# Antibody Fv mutations at an arginine-bearing loop of a death domain-containing protein

An arginine, flanked by aspartates in a short loop between helices, marked the binding site on the target, a death domain-containing protein. All structures and binding outcomes described here were computed, not measured.

Target sequence: MIRRIDWTQLINDILNSDRDISIRFIARKVGINKSSIVRLRTCESEPKYCTGEALIKLWRRKTNQPKANPPTLMRR

Starting Fv: VH: QVQLQESGAELMKPGASVKLSCKTSGYIFTKYSIEWLKQRPGHGLEWVGEIDLKDGTIKYNEKFKGRATFTADTSSNMAYMQLSSLTTEDSAIYYCARLEKSEKRRITYWGQGTSVTVSS VL: DIVMTQSPSSLSVSAGEKVTLSCKSSQSLFHSKYKMNRLAWYQQKPGQAPKLLIYGASNRQSGVPDRFTGSGSGTDFTLTISSVQAEDLAVYYCQNDLRVPITFGAGTKLELK

Structure prediction before any mutation:
């Protein structure tokens, strides 16, 4: 069974880690446009591999969890 | 002079949706964020969320679990909060307020509040 | 979520007295980048919206009288009113301004004897 990353929760965790963090900040840090971050946040798309890795790296840094596995969508 | 004028009192039934408005004036609407807050009698303040009108970032308090939706109309300087699936626990005064987007993060200007009453 | 705990829940004082209100957070409110404790204090009079008194734990907002002083750091904060005036009778809230969700204490009600 493959656990899919919960990109909505991951992006929300980044946004919630600091009141000052915005969609623009995330987009700039991972090198994609704002609309792509919005689509990931609403589960309308999934990221390319390099973008996904950059998001996970940012998530680990902003949540101060350097060794944590990213949040996943739960299935039976 | 900065002003936030909120819509009038609402009487609602459980299960309904309500849309509250916040008309702003006296500043450049798109340079700030709008905060939404809830206050029940005898309880403190609860943060519902915020909409950043400069870059479009929206943050919600997870306590409202997708029931709150923020929108804005920049042509009329109006911010809106829609709250769906109302219960009696949503009976409260709801404020809109302006957040100064600086490293100091100040909520200095508040609307007068909108009373929402949910009863069967 | 950062839990904000205020004490006392209410306080009765005479005009001219010094009062100290306590606010404790479940996590440090210090923002390492901005070197600032992200804590605010609000005053709310009956029938009115809250009014910002203190931001950054210790900075008075413009128009707030000098008798209001914010202090503290990390997890422990205080609001001091050096000589209470009749117009200071209100509920006072502290606020986490660091992380989402933004959270408030339950408030301290200041009453006149």
């Amino acid at each position: 069974m493959i656990r899919r990353i919960d990109w909505t929760q991951l992006i929300n965790d980044i946004l919630n880690s600091d009141r000052d963090i915005s969609i623009r900040f995330i987009a700039r840090k991972v090198g994609i446009n704002k609309s792509s971050i919005v689509r990931l946040r609403t589960c309308e798309s999934e990221p390319k591999y390099c973008t996904g890795e950059a998001l996970i790296k940012l998530w680990r840094r902003k949540t101060n969890q350097p060794k944590a596995n990213p949040p996943t969508l739960m299935r039976r | 002079q900065v002003q936030l004028q909120e819509s009038g009192a609402e009487l609602m039934k459980p299960g309904a949706s309500v849309k509250l408005s916040c008309k702003t004036s006296g500043y450049i609407f798109t340079k700030y964020s709008i905060e939404w807050l809830k206050q029940r009698p005898g309880h403190g303040l609860e943060w519902v969320g915020e909409i950043d009108l400069k870059d479009g970032t929206i943050k919600y308090n997870e306590k409202f679990k997708g029931r709150a939706t923020f929108t804005a109309d920049t042509s009329s300087n109006m911010a809106y909060m829609q709250l769906s699936s109302l219960t009696t626990e949503d009976s409260a005064i709801y404020y809109c307020a302006r957040l100064e987007k600086s490293e100091k993060r100040r909520i200095t200007y508040w609307g007068q509040g909108t009373s929402v009453t949910v009863s069967s | 979520d950062i839990v904000m705990t205020q004490s006392p829940s209410s306080l009765s004082v005479s005009a001219g007295e010094k009062v100290t209100l306590s606010c404790k957070s479940s996590q440090s409110l210090f923002h390492s980048k901005y070197k600032m404790n992200r804590l605010a204090w609000y005053q709310q009079k009956p029938g009115q919206a809250p009014k910002l008194l203190i931001y950054g734990a210790s900075n008075r907002q413009s128009g707030v009288p000098d008798r209001f002083t914010g202090s503290g750091s990390g997890t422990d904060f205080t609001l001091t009113i050096s000589s209470v005036q009749a117009e200071d009778l209100a509920v006072y809230y502290c606020q986490n301004d660091l992380r989402v969700p933004i959270t408030f204490g339950a408030g301290t009600k200041l009453e006149l004897k």

Binder residues carry the prefix HC (heavy chain) or LC (light chain), and unprefixed residues belong to the target. Numbering is sequential along each chain and follows no antibody scheme.

In the starting model, the target's Arg19 formed salt bridges with HC Glu35, HC Glu50 and LC Asp97 and lay against HC Leu99 and LC Ile102. Its neighbor Asp20 paired with HC Arg105 and LC Arg38. Each trial was made from, and compared with, the best design so far, called the parent.

## 1. HC D55H/K59Y

Predicted binding under HC D55H/K59Y was severely impaired. In the parent's CDR-H2, HC Asp55 hydrogen-bonded to Ser22 and the Arg24 backbone, while HC Lys59 bonded to the backbone of Leu15, Asp18, Arg19 and Ile21. The variant could not be placed reliably on the target. Tyrosine cannot gather backbone carbonyls as a lysine ammonium group can, although either mutation could have been responsible.

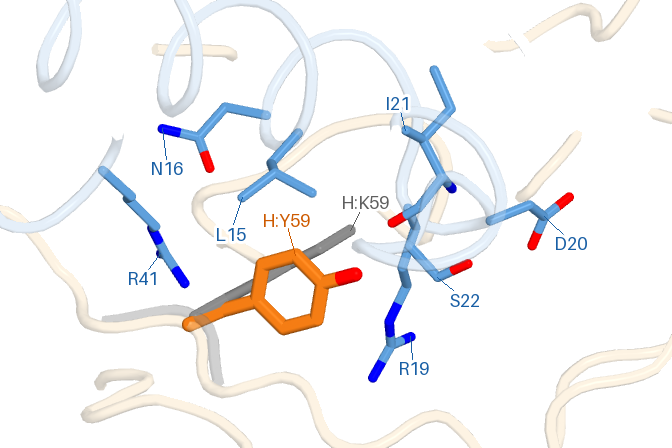
HC K59Y laid onto the parent's pose, with the old side chain gray, the new one orange and target residues, including Leu15, Arg19 and Ile21, blue. Only one of the repeated predictions is pictured each time, with dashes for its possible hydrogen bonds; the text goes by what most predictions agree on, which may be fewer bonds.

## 2. HC D55A/L99E and LC D97E

HC D55A/L99E with LC D97E appeared to impair modelled binding, and no dependable pose emerged. The mutations removed the carboxylate facing Ser22, put a charge in place of the CDR-H3 leucine against Arg19, and lengthened a CDR-L3 acid already paired with that arginine. The Arg19 pocket may have become crowded, but the effects were not separated.

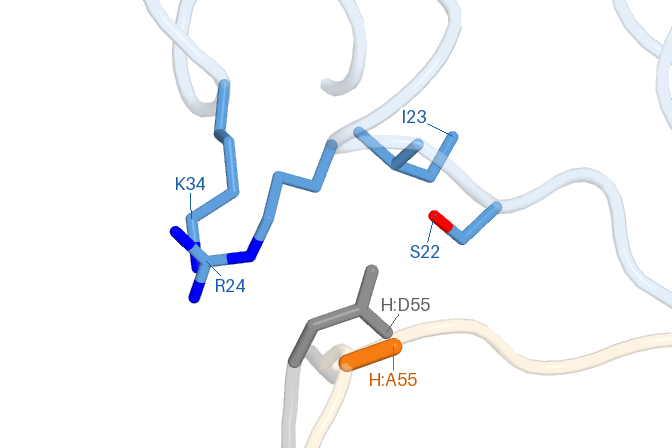
HC D55A beside the target's Ser22, Ile23, Arg24 and Lys34.

## 3. HC D55F and LC R99N

The binder was changed by HC D55F and LC R99N, and weaker predicted binding followed. LC Arg99 in CDR-L3 had hydrogen-bonded to the Ser17 backbone. Asparagine has less reach, and phenylalanine cannot reproduce the hydrogen bonds of HC Asp55. The variant's placement was too uncertain to show what either new residue did.

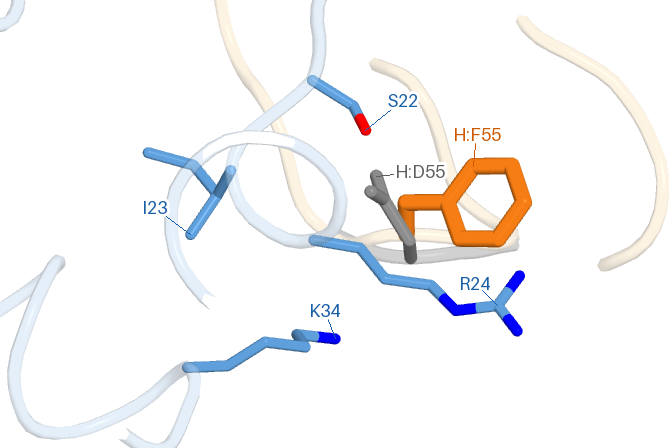
HC D55F with target residues Ser22, Arg24 and Lys34.

## 4. HC D55Y

With HC D55Y alone, computed binding deteriorated versus the parent, and the complex had no well-defined arrangement. This trial isolated the position. A small acid probably suited the pocket by Ser22 and the positively charged Arg24 better than a bulky neutral ring, even one bearing a hydroxyl.

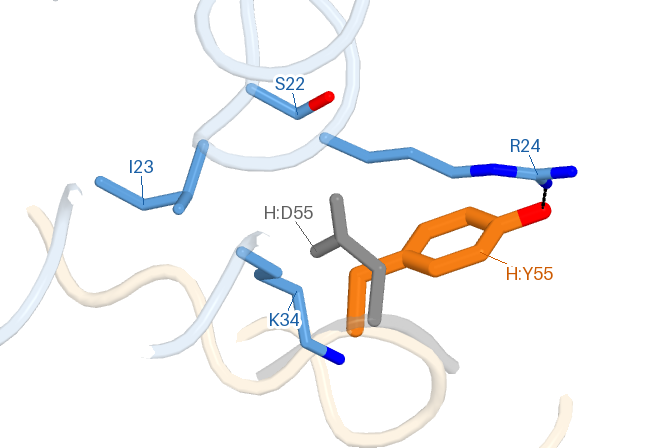
HC D55Y near the target's Ser22, Ile23, Arg24 and Lys34.

## 5. HC T57Y

With HC T57Y, the design ranked below the parent in predicted binding. HC Thr57 in CDR-H2 had nestled against Leu15, Ser22 and Ile23 and hydrogen-bonded to the Ile23 backbone. No trustworthy pose was obtained for the tyrosine variant, whose ring was plausibly too large for that niche.

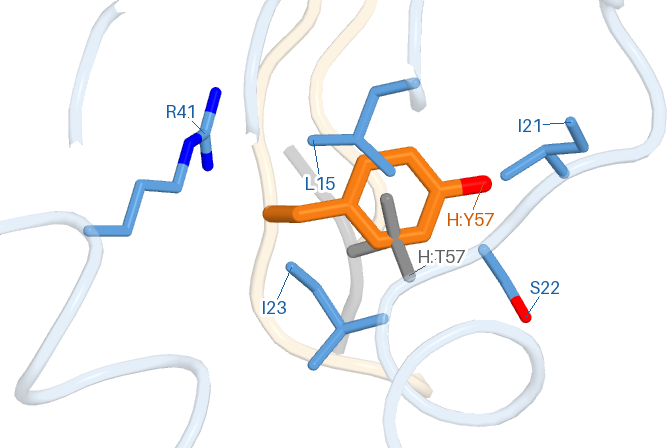
HC T57Y among target residues Leu15, Ser22 and Ile23.

## 6. LC L98K

Once LC L98K was in the sequence, affinity was expected to be about unchanged. This CDR-L3 position hydrogen-bonded to Arg19 backbone to backbone, and lysine kept the bond, which may explain the tolerance. LC Tyr34 also settled against Asp20 without evident benefit. The starting design remained the parent.

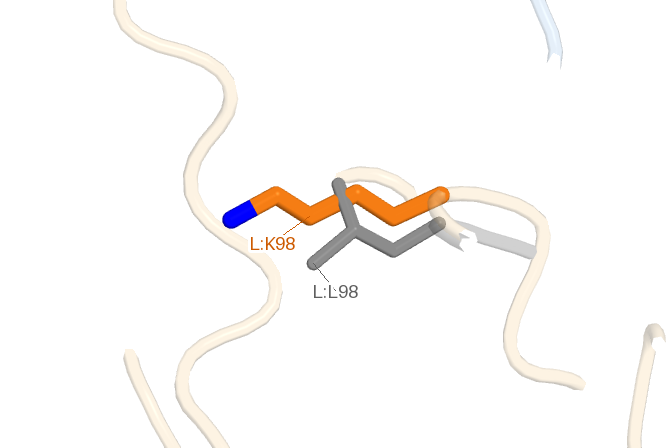
LC L98K, with no target residue near enough to be drawn.

## 7. HC E100D and LC Y34K/R99K

Predicted binding under HC E100D and LC Y34K/R99K was improved, and all three mutations were carried forward. The contacts did not explain the gain. Neither acid at HC position 100 in CDR-H3 engaged the target steadily, and LC position 34 in CDR-L1 only grazed Asp20 before and after. LC Lys99 gave up the arginine's bond to the Ser17 backbone and merely brushed Asn16 and Ser17, while LC Lys33 came near the like-charged Lys62.

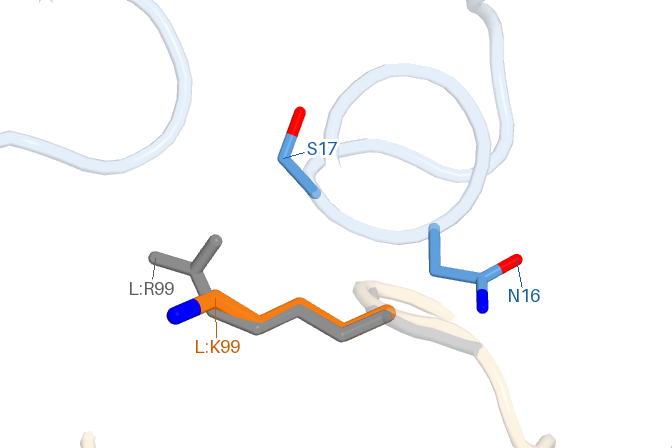
LC R99K beside the target's Asn16 and Ser17.

## 8. HC K59P and LC V100I

HC K59P with LC V100I appeared to impair computed binding sharply, leaving no reliable pose. Proline removed the ammonium group that held the target loop's backbone and may also have distorted CDR-H2. LC Val100 in CDR-L3 had rested on Asn16 and shared a backbone hydrogen bond with it. Isoleucine was chemically the milder change, but it was not tested alone.

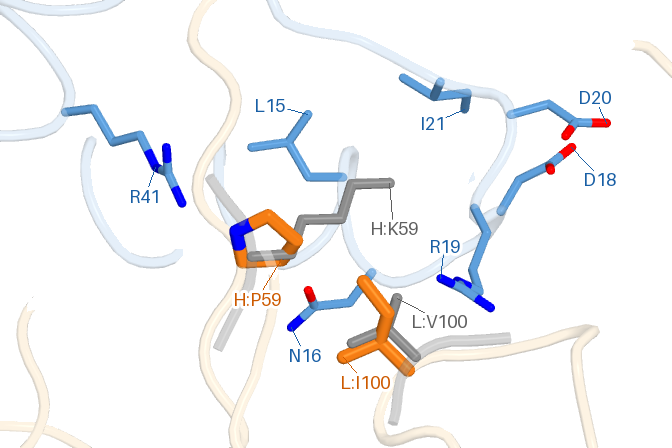
HC K59P and LC V100I with target residues including Leu15, Asn16 and Arg19.

## 9. HC E50Y/K59A and LC L98E

The parent received HC E50Y/K59A and LC L98E, and a large loss of predicted binding followed. The HC mutations removed an acid paired with Arg19 and the lysine that bonded to the surrounding backbone. LC L98E added negative charge where the binder's main chain had met Arg19. The variant could not be positioned with confidence, and any of these changes may have contributed.

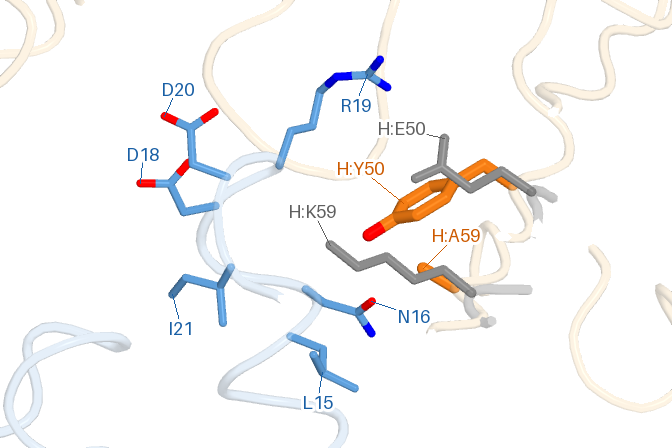
HC E50Y/K59A at the target loop from Asp18 to Ile21.

## 10. HC K104E and LC K34Y/K99R

With HC K104E and LC K34Y/K99R, modelled binding deteriorated versus the parent. The LC mutations restored the starting residues: LC Tyr34 leaned on Asp20, while LC Arg99, like the lysine, only skimmed Asn16 and Ser17. LC Lys33 was no longer close to Lys62, and HC position 104 in CDR-H3 had no stable contact in either form. These contacts offered no clear cause, though reduced positive charge may have been less suited to the loop's aspartates.

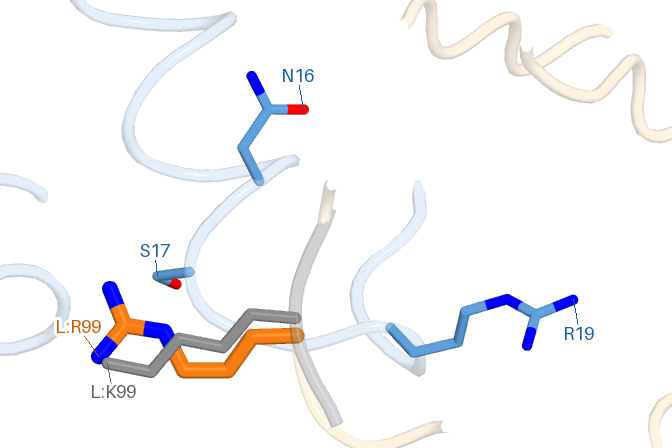
LC K99R near the target's Asn16, Ser17 and Arg19.

## 11. HC I58W

With HC I58W, the design ranked above the parent in predicted binding and replaced it. HC Ile58 in CDR-H2 had offered only a main-chain hydrogen bond to Arg41. Tryptophan kept that bond and spread its ring over Ile23, Val38, Arg41 and Thr42, so added burial of this helical surface was the likely source of the gain. The close approach of LC Lys33 to Lys62 also disappeared.

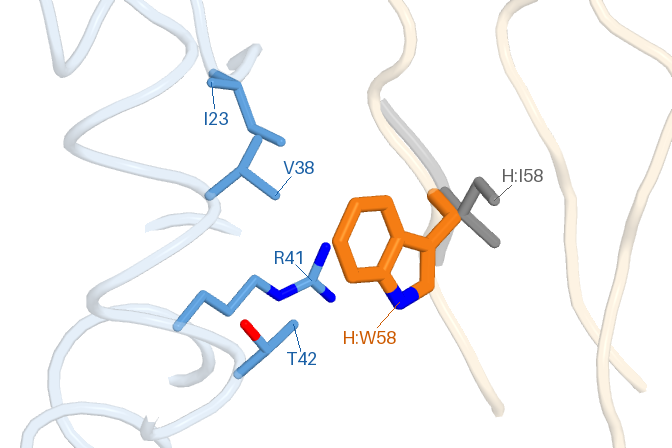
HC I58W with target residues Ile23, Val38, Arg41 and Thr42.

## 12. HC K59I and LC H31Y

Once HC K59I and LC H31Y were in the sequence, expected affinity was much lower. Isoleucine lost the lysine's hydrogen bonds and made only glancing contact with Leu15, Asn16 and Arg41. Arg19 lost its links to HC Glu35 and LC Leu98, HC Thr57 came off Ser22, and LC Lys33 again neared Lys62.

In CDR-L1, LC Tyr31 hydrogen-bonded to both Asp18 and Asp20, where histidine had reached only Asp18, and LC Lys33 paired with Asp18. These additions apparently could not offset a loosened hold on the loop.

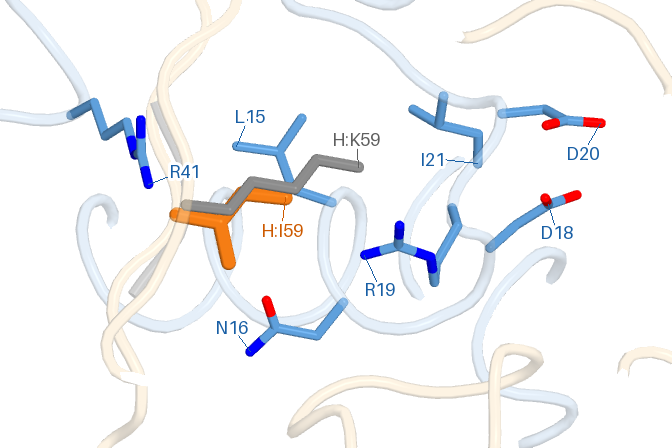
HC K59I facing the target's Leu15, Asn16, Arg19 and Arg41.

## 13. LC D97S/V100Y

Computed binding under LC D97S/V100Y was greatly impaired. LC Ser97 made a backbone hydrogen bond to Arg19 in place of the aspartate's salt bridge. LC Tyr100 lay across Asn16, Asp18 and Arg19 but lacked the valine's backbone bond to Asn16. The bond from LC Leu98 to Arg19 and the packing of LC His31 against Asp18 also went, suggesting that the LC loops had shifted on the target.

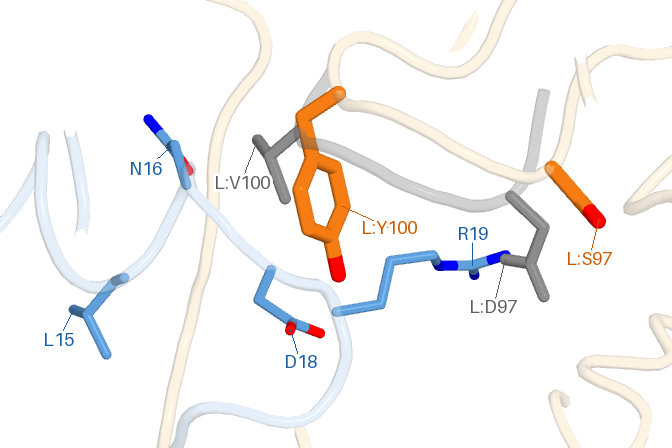
LC D97S/V100Y beside target residues Asn16, Asp18 and Arg19.

## 14. LC L98E

LC L98E on its own appeared to impair predicted binding. The position lost its backbone bond to Arg19 and scarcely reached that residue. LC Val100 moved against Arg19 and lost its bond to Asn16, and LC His31 no longer rested on Asp18. Because lysine had been tolerated here in an earlier parent, the likelier problem was negative charge near the acidic loop, more than the loss of leucine.

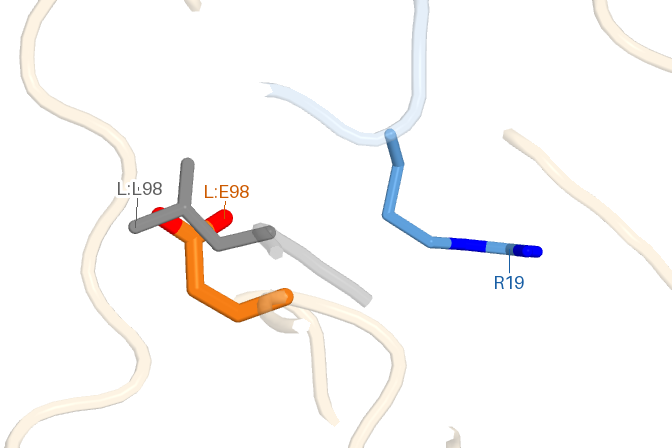
LC L98E next to the target's Arg19.

## 15. HC D55Y

HC D55Y was made again, now in the current parent, and a steep drop in modelled binding followed. Here HC Asp55 had formed salt bridges with Arg24 and Lys34 and hydrogen-bonded to the backbone of Ile23 and Arg24. Tyrosine lay against both basic residues and hydrogen-bonded to Arg24, but could not pair with their charges. HC Thr57 also lost its hold on Ser22 and the Ile23 backbone. As in trial 4, a compact acid seemed the better fit.

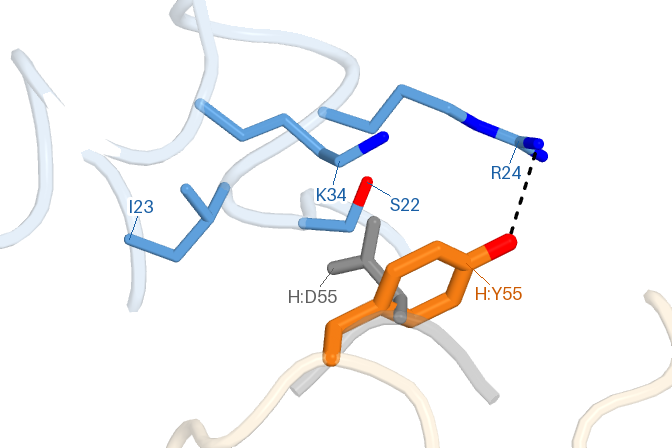
HC D55Y with the target's Ser22, Ile23, Arg24 and Lys34.

## 16. HC G56E and LC H31Q

With HC G56E and LC H31Q, predicted binding deteriorated versus the parent. HC Gly56 in CDR-H2 had hardly met Ile23, and glutamate gained a salt bridge to Lys34. However, LC Gln31 lost the histidine's hydrogen bond and packing with Asp18, HC Trp58 came off Thr42, and LC Val100 lost its bond to Asn16. The cost could have come from removing the histidine ring, the flexible glycine or both.

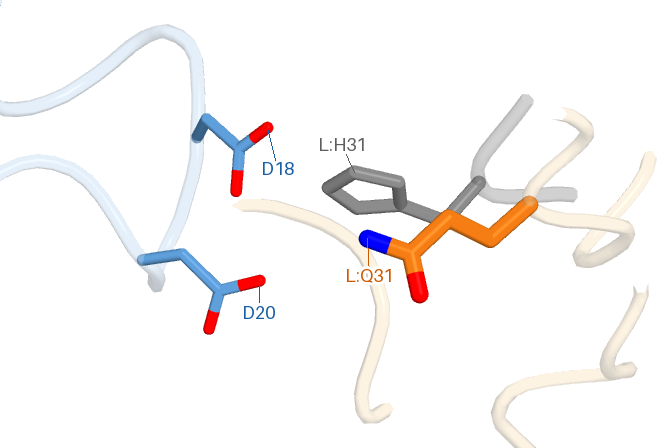
LC H31Q near target residues Asp18 and Asp20.

## 17. LC Q95A/V100Y

With LC Q95A/V100Y, the design ranked far below the parent in computed binding and had no credible pose. LC Gln95 in CDR-L3 had sat at the fringe of Arg19, while LC Val100 had engaged Asn16 through both backbone and packing. Together with trial 13, this hinted that tyrosine was too bulky at LC position 100, although neither trial isolated it.

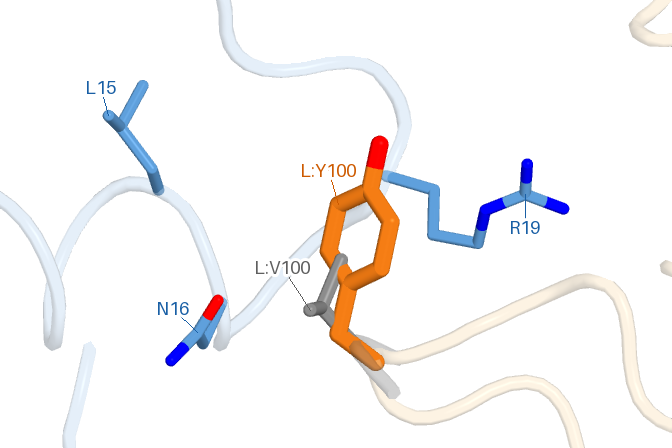
LC V100Y beside the target's Leu15, Asn16 and Arg19.

## 18. HC I107T and LC R38K

Once HC I107T and LC R38K were in the sequence, expected affinity was much higher, and both mutations were kept. HC position 107 in CDR-H3 had no lasting target contact before or after, and LC Lys38 in CDR-L1 preserved the arginine's salt bridge with Asp20.

The differences arose nearby. LC Lys34 now also paired with Asp20, HC Lys101 hydrogen-bonded to the Arg19 backbone and HC Glu50 closed against Arg19, although LC His31 no longer lay against Asp18. The loops may have resettled around the site, but neither mutation could be credited alone.

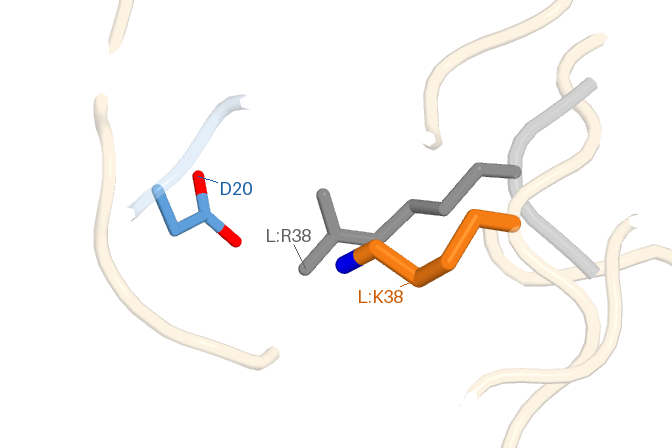
LC R38K with the target's Asp20.

## The best design and what the predictions favored

The design from trial 18 was the best overall. It carried HC I58W/E100D/I107T and LC Y34K/R38K/R99K, had a confidently modelled interface and was predicted to bind far better than the starting Fv.

Final Fv: VH: QVQLQESGAELMKPGASVKLSCKTSGYIFTKYSIEWLKQRPGHGLEWVGEIDLKDGTWKYNEKFKGRATFTADTSSNMAYMQLSSLTTEDSAIYYCARLDKSEKRRTTYWGQGTSVTVSS VL: DIVMTQSPSSLSVSAGEKVTLSCKSSQSLFHSKKKMNKLAWYQQKPGQAPKLLIYGASNRQSGVPDRFTGSGSGTDFTLTISSVQAEDLAVYYCQNDLKVPITFGAGTKLELK

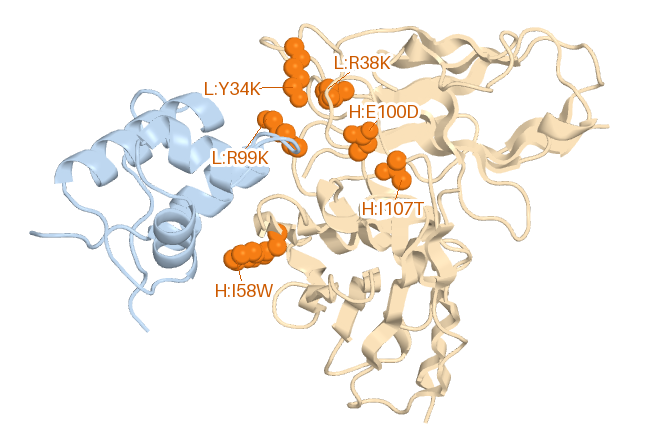
The whole final complex, with the target pale blue, the binder pale orange and side chains that differ from the start as orange spheres.

The predictions favored a binder that matched the loop's alternating charges. Arg19 sat among the acids HC Glu35, HC Glu50 and LC Asp97, with HC Leu99 and LC Ile102 as nonpolar walls. Asp20 was met by the bases LC Lys34, LC Lys38 and HC Arg106, and Asp18 by a hydrogen bond from LC His31. Most of these roles rested on modelled contacts and combined mutations. The match was also imperfect, since HC Arg106 lay near Arg19 and LC Lys33 near Arg61.

In CDR-H2, the preferred residues were a small acid at HC position 55, a compact threonine at HC 57 and a lysine at HC 59 to bond to the loop's backbone. Every variant lacking that lysine fared far worse in prediction, though each carried other mutations too. Tryptophan at HC 58, covering the patch around Val38, Arg41 and Thr42, gave the only gain traced to a single mutation. In CDR-L3, the predictions favored keeping the backbone bonds to Arg19 and Asn16, with leucine or lysine at LC 98 and valine at LC 100.

The predictions argued against tyrosine at HC 55 or HC 57 and glutamate at LC 98, and less directly against tyrosine at LC 100 or removal of the acids around Arg19. New side-chain contacts did not rescue variants that gave up the hydrogen bonds from HC Lys59 or LC Val100 to the target's backbone.